The target, an oxidoreductase of the deazaflavin-dependent nitroreductase family: MSQDQFLYLTTTGWKTGRKHEIETWFVEHKKKYYIMSEGRERAHWVQNIIHDPAVSFSVGGKNFAGTGRVVVVDDDGKEEPLVAEIKRLMKSKYRWDSGMIVELAPS

The starting binder, a 63-residue minibinder: PPGETEAERRRRWLERLAVLRRLMHTLLAMEAAGLASPVVEELKRMTLRGMQFSRVDDEEEAQ

Predicted starting complex, target first:
């Protein structure tokens, strides 16, 4: 049975060119995909996105090219509603709402 | 493993992920059965960490 519980993300090492592949939980929101980094900004795949936002990912048997972006709440709080909604969706789907949020936008 | 092909490395990686996926499904099922606990939550964190650890991270040259 195909499962829509996991997303497969490929990022590119920005100095090495090597592909970094992970499997992770995800939620879909407004035609974008959101994942949470357990290792937060120290994870190599997160650092790869920060330096080269071009990514590819697979979910539900479909392959996408797109861009990754770390979603943070700073002092002006503009992204606070998005972060709260993603945490709510993650908690509902996986009973989990901690970690650094990364947005994957299909191109 | 010296001489290992790229296809063989990917197969081992997929096998490791399949084990972690099965473990994660078990942990989620325990929570659904009312067995949520700090221990189960910690195991979920460790499992997610493993799922998000790429094959190249083992080689310590990922930059």
């Amino acid at each position: 049975m195909s499962q829509d519980q996991f997303l497969y993300l490929t990022t590119t090492g920005w100095k090495t060119g090597r592909k970094h592949e992970i499997e992770t939980w995800f939620v879909e929101h407004k035609k974008k995909y959101y994942i949470m980094s357990e290792g937060r900004e120290r994870a190599h795949w997160v650092q790869n996105i920060i330096h080269d936002p071009a990514v590819s990912f697979s979910v539900g048997g479909k392959n996408f090219a797109g861009t990754g972006r770390v979603v943070v709440v700073d002092d002006d709080g503009k992204e606070e509603p998005l972060v709260a909604e993603i945490k709510r969706l993650m908690k509902s789907k996986y009973r989990w709402d901690s970690g650094m949020i990364v947005e994957l936008a299909p191109s | 493993p010296p001489g290992e092909t790229e296809a063989e490395r990917r197969r081992r990686w997929l096998e490791r992920l399949a084990v972690l996926r099965r473990l994660m499904h078990t942990l989620l099922a325990m929570e659904a059965a009312g067995l949520a606990s700090p221990v189960v939550e910690e195991l979920k964190r460790m499992t997610l960490r493993g799922m998000q650890f790429s094959r190249v991270d083992d080689e310590e040259e990922a930059q």

The binder laid two helices and a loop-like tail across the site. Helix 1 faced the target's F6, Y8, E21 and E23, helix 2 ran past its T24, W25, E38 and W96, and the tail reached its R18, H20 and H44. All structures and effects described here came from computational prediction, with nothing measured.

## Trial 1: positions 52 and 62

The first swaps were Q52→N/A62→S. In helix 2, Q52 hydrogen-bonded to the target's T24 and the backbone of its M36 and E38, while A62 in the tail only grazed target H20 and H44. Next to the running best, still the starting design, the variant was predicted to bind far worse. It had no reliable placement on the target. Asparagine is a methylene shorter and may have fallen short of glutamine's partners, though neither swap was tested alone.

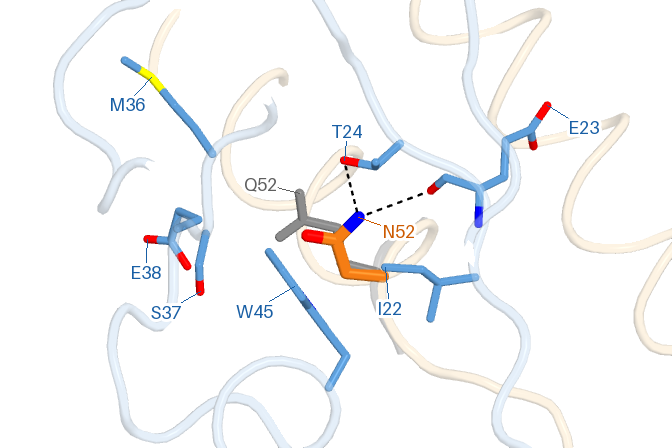
Q52→N near target T24, M36 and E38, with the old side chain gray, the new one orange and target residues blue. Here and below, any dashes link polar atoms that lie close in one sampled model; the text counts only contacts that most of the models share.

## Trial 2: positions 48 and 54

In L48→F/S54→L, the helix 2 leucine had rested against target W25 and E38, and the tail serine against target H20 and E21. Upon these swaps, the complex was expected to form far less readily. No dependable arrangement emerged. Both replacements are bulkier, so crowding at either position is plausible.

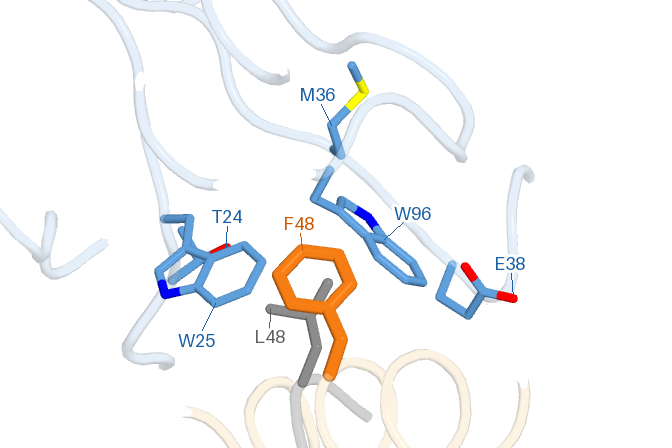
L48→F beside target W25, E38 and W96.

## Trial 3: positions 32 and 48

A32→Q/L48→S changed a helix 1 alanine with no lasting target contact, along with the leucine on target W25 and E38. The variant's predicted grip loosened greatly, and its position became uncertain. I suspect position 48, since serine offers little nonpolar surface to a tryptophan ring.

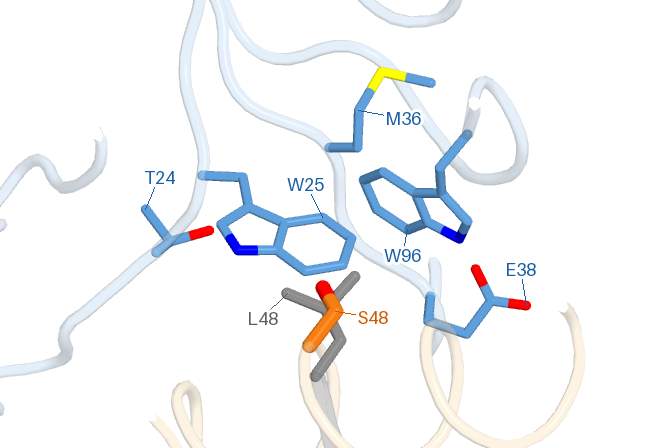
L48→S beside target W25, E38 and W96.

## Trial 4: position 54

S54→Q altered only the serine lying against target H20 and E21. The binder bearing it was predicted to stick worse than the running best. Glutamine hydrogen-bonded to target H20, but the binder's V56 left target R18 and H20, and its D57 lost the bond to target H44. The longer side chain apparently made its bond at the cost of displacing the tail.

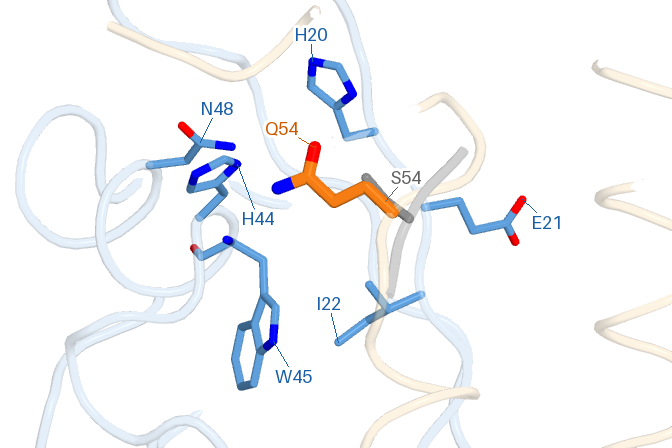
S54→Q near target H20, E21 and H44.

## Trial 5: positions 17 and 51

L17→M/M51→F involved two neighbors of target E23: L17 leaned on it from helix 1, while M51 in helix 2 bonded to it backbone to backbone and also touched target F6. Computed binding after the swaps was reduced. Both new residues kept those contacts, but the binder's H25 came away from target F6. A rigid ring may have fitted less well than methionine, although the contacts gave little explanation.

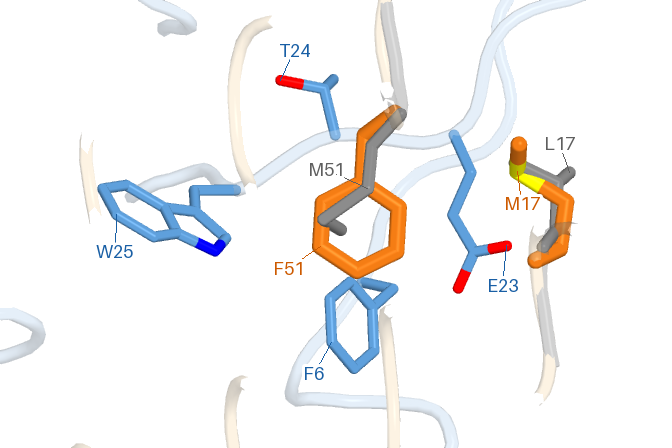
L17→M/M51→F with target F6, E23 and W25.

## Trial 6: positions 25 and 55

With H25→F/R55→Y, the residues replaced were a helix 1 histidine touching target F6 and a tail arginine close to the like-charged target R18. Next to the running best, this variant was predicted to bind better, and both swaps were carried forward.

F25 lay against target Q5 and F6, and Y55 rested on target E21 and hydrogen-bonded to it. The binder's S54 now bonded to the backbone of target E21, and its E6 formed a salt bridge with target R18, though its R9 also drew near that arginine. Relief of repulsion at 55 and a less polar ring at 25 could each have helped.

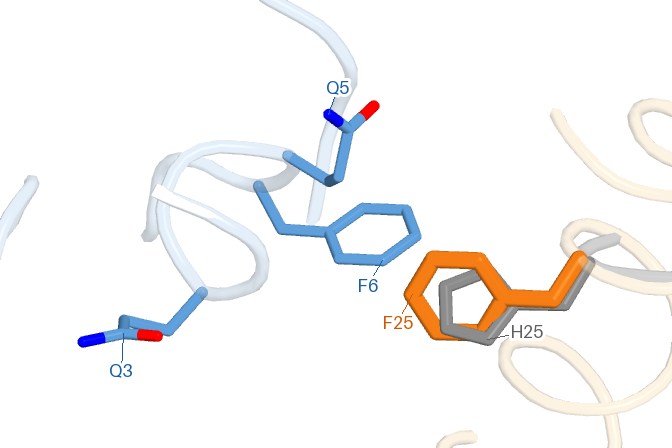
H25→F beside target Q3, Q5 and F6.

## Trial 7: positions 54 and 56

S54→P/V56→D replaced the serine bonded to target E21's backbone and the valine resting on target R18 and H20. Upon these swaps, the modelled complex formed less readily. Both new residues merely skimmed the target, and bonds from the binder's E6, Y55 and D57 disappeared. Proline has no hydrogen-bond donor and constrains the backbone, which may have unseated the tail. Aspartate made no salt bridge with target R18 in return.

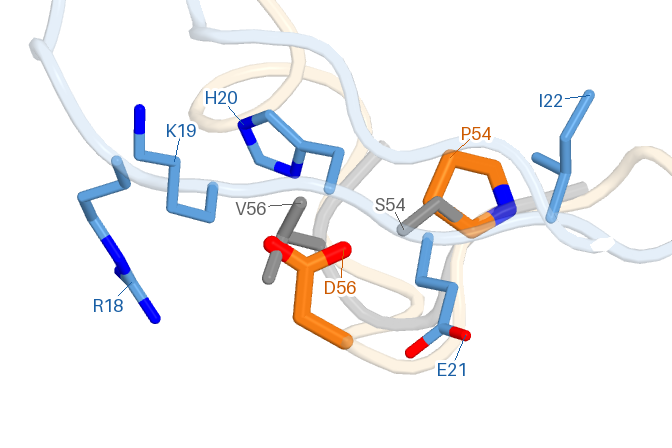
S54→P/V56→D along target R18, H20 and E21.

## Trial 8: positions 25, 26 and 56

Next came F25→H/T26→I/V56→A. F25 had touched target Q5 and F6, V56 had touched target R18 and H20, and T26 had no regular partner. The predicted grip neither tightened nor loosened appreciably, and the swaps were not kept.

H25 retained only target Q5, A56 retained only target H20, and I26 stayed clear, while the binder's E60 gained a bond to target H20. The tolerated return to histidine hints that Y55 mattered more in trial 6, though compensation among these swaps is possible.

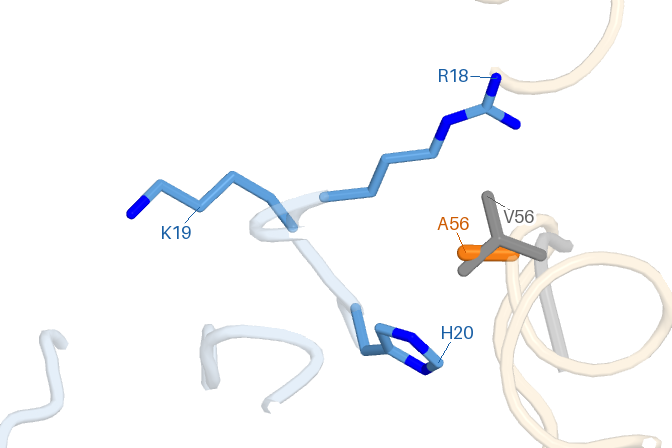
V56→A beside target R18, K19 and H20.

## Trial 9: position 28

L28→Y changed a helix 1 leucine that sat against target Y94. The binder bearing it was expected to stick worse than the running best. Tyrosine only brushed target Q5, W25 and Y94. The binder's L48 gained contact with target W96, but its K44 lost both that tryptophan and a bond to target R95's backbone. In this setting, the ring seems to have disturbed its neighbors without finding a firm partner.

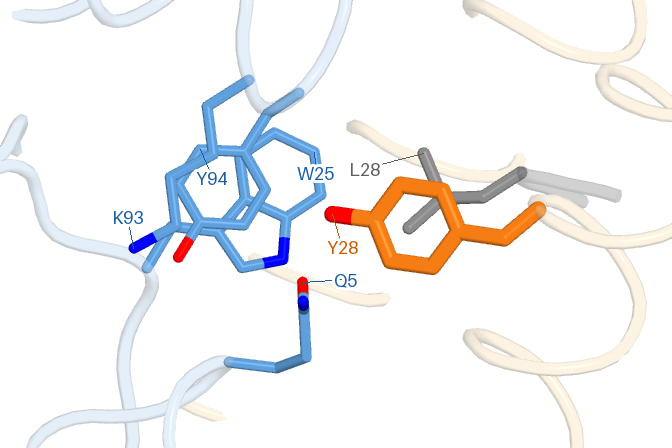
L28→Y among target Q5, W25 and Y94.

## Trial 10: positions 51, 54 and 60

M51→W/S54→Y/E60→Y put aromatics in place of the methionine on target F6 and E23, the serine by target H20 and E21, and a tail glutamate salt-bridged to target R18. Predicted binding after these swaps was greatly reduced, with no trustworthy model of the complex. Crowding at 51 or 54 and the lost charge pair are all candidate causes.

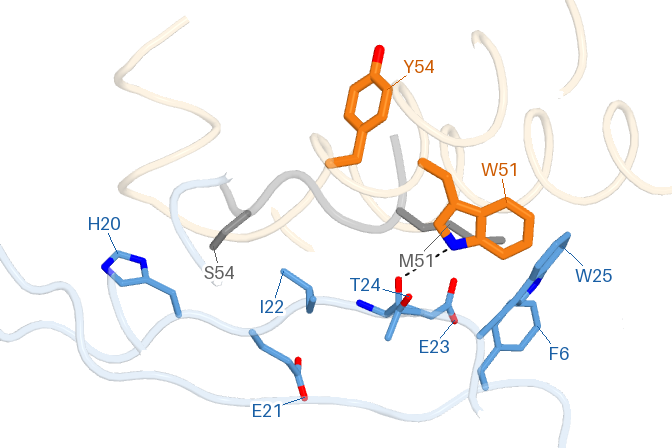
M51→W/S54→Y near target F6, H20, E21 and E23.

## Trial 11: positions 6, 21 and 59

The swaps were E6→D/R21→E/E59→D. In helix 1, E6 formed a salt bridge with target R18, and R21 formed one with target E23 while touching target F6. E59 in the tail had no steady partner by then. Next to the running best, the variant was predicted to bind better, and all three swaps were adopted.

D6 kept its bridge, D59 also paired with target R18, and the backbone of the binder's A62 bonded to target T16 and H20. The binder's new E21 hydrogen-bonded to target Y8 but sat near the like-charged target E23. The added bonds may have outweighed that repulsion, so the charge reversal itself cannot be credited.

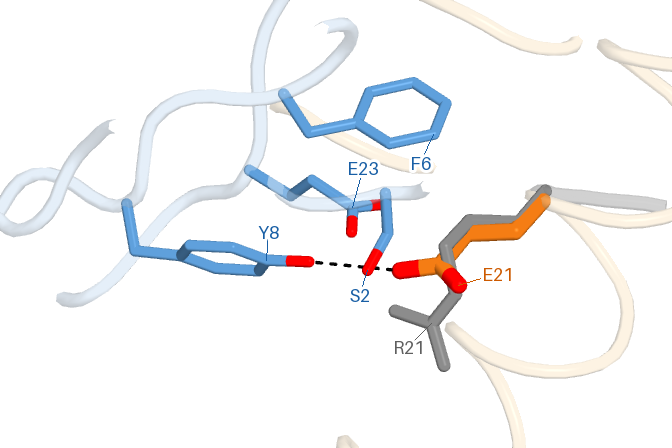
R21→E with target F6, Y8 and E23.

## Trial 12: positions 51 and 56

M51→R/V56→E put charges where methionine had met target F6 and E23, and valine had met target R18 and H20. Upon these swaps, the complex was computed to form far less readily, and the binder's placement was unresolved. Each new charge had an opposite one nearby, but that perhaps could not repay lost nonpolar contact and the cost of shedding water.

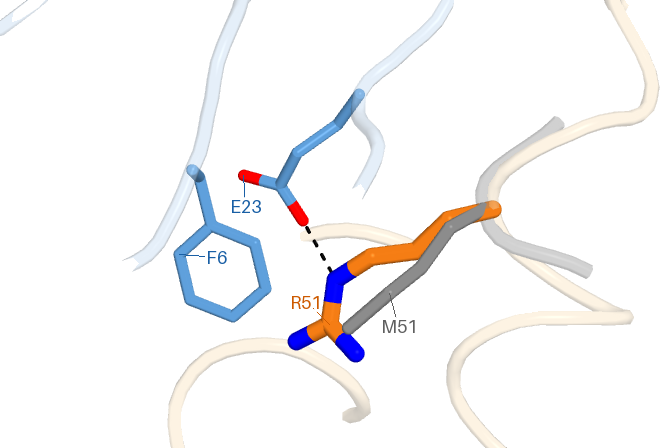
M51→R beside target F6 and E23.

## Trial 13: position 54

S54→T added a methyl group to the serine that touched target H20 and bonded to target E21's backbone. The variant's modelled grip loosened. Threonine preserved both interactions, yet the binder's D57 lost its bond to target H20, and its Q63 lost one to target N48. Even this small branch appears to have shifted the tail downstream.

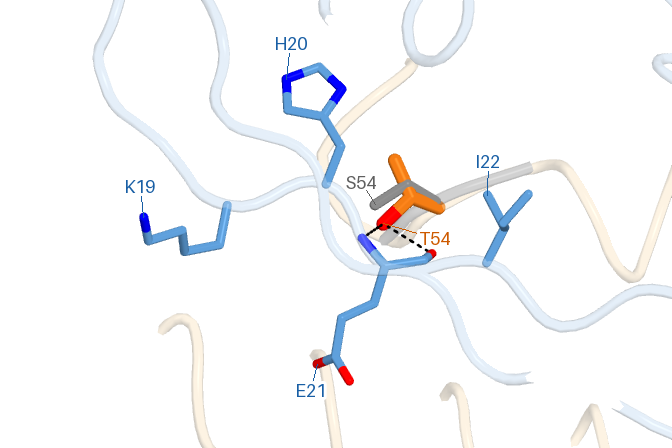
S54→T beside target H20, E21 and I22.

## Trial 14: positions 48 and 56

L48→R/V56→I changed the leucine on target W25 and E38 and the valine on target R18 and H20. The binder bearing them was predicted to stick far worse than the running best.

I56 kept valine's contacts, and R48 even added a salt bridge to target E38 and contact with target W96. However, the binder's K44 left target W25, its R10 no longer lay against target E21, and its own E21 lost the bond to target Y8. Arginine may have nudged both helices out of position.

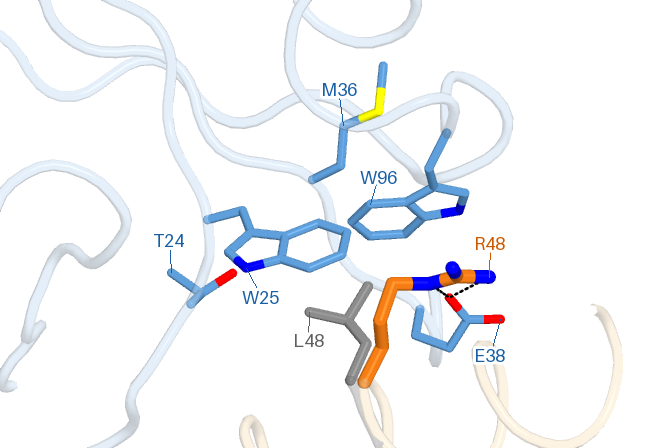
L48→R among target W25, E38 and W96.

## Trial 15: positions 44 and 51

K44→I/M51→N lay wholly within helix 2. K44 had stretched along target W25 and W96 to bond with target Y94's backbone, and M51 had covered target F6 and E23. Expected binding after the swaps was sharply reduced, and no convincing complex emerged. Isoleucine cannot make lysine's side-chain bond, and asparagine is short and polar, so either could have been responsible.

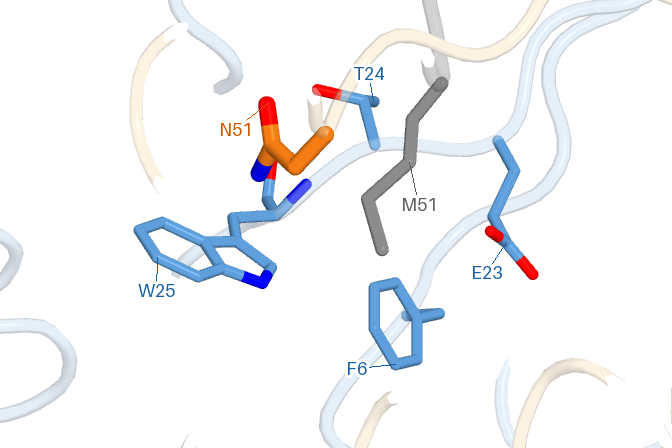
M51→N near target F6, E23 and W25.

## Trial 16: position 54

S54→R was another single swap of the serine by target H20 and the backbone of target E21. Next to the running best, it was predicted to bind far worse. Arginine reached across to bond with target H44, but the backbone bond went, as did the links from the binder's D6 to target R18 and its Y55 to target E21. Again, a larger residue probably displaced the surrounding chain.

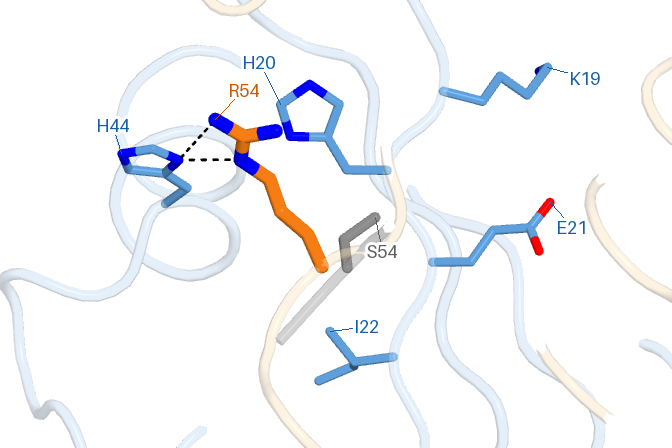
R54 from the S54→R swap, near target H20, E21 and H44.

## Trial 17: position 28

L28→Y was tried again, now with the trial 11 swaps in place and the leucine only grazing target Q5 and Y94. Upon this swap, the complex was predicted to form more readily, and the tyrosine was kept.

This time Y28 rested against target Q5 and hydrogen-bonded to both it and target W25. The intervening swaps may have reseated helix 1, leaving leucine little to contribute and bringing those partners within the tyrosine's reach.

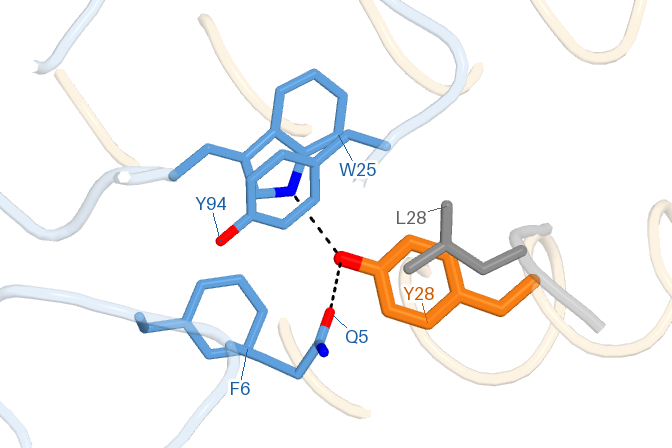
L28→Y with target Q5, F6, W25 and Y94.

## The resulting design

The best design overall: PPGETDAERRRRWLERLAVLERLMFTLYAMEAAGLASPVVEELKRMTLRGMQFSYVDDDEEAQ

It carried E6→D/R21→E/H25→F/L28→Y/R55→Y/E59→D and was predicted to bind far better than the start, with a confidently modelled interface.

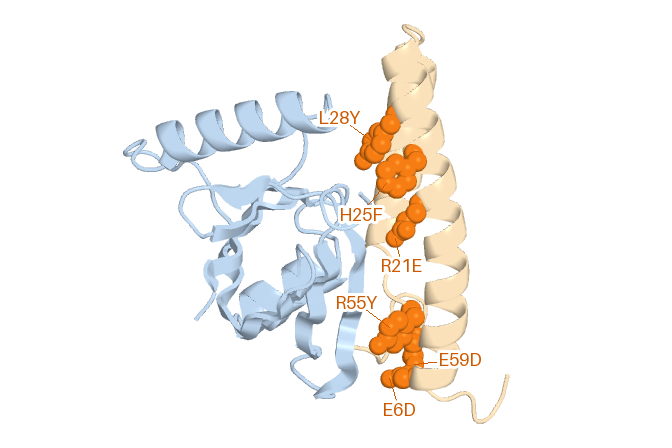
The final complex, with the target pale blue, the binder pale orange and side chains that differ from the start as orange spheres.

The predictions favored keeping the binder's helix 2 contacts: K44 reaching target Y94's backbone, medium-sized nonpolar L48 and M51 against target W25 and F6, and Q52 bonding around target T24. Every variant altering them fared worse, although each carried other swaps too. The clearest preference was for a small serine at binder position 54, where glutamine, threonine and arginine each lowered predicted binding alone.

The favored designs also offered target R18 acidic residues at binder positions 6 and 59, and target E21 a tyrosine at 55. Position 25 tolerated histidine or phenylalanine, and 56 seemed to suit a small nonpolar residue. Tyrosine at 28 helped only in the setting where it found hydrogen-bond partners. The predictions argued against extra bulk at 54, against bulky or charged replacements at 48 and 51, and against any new bond that pulled neighboring contacts off the target.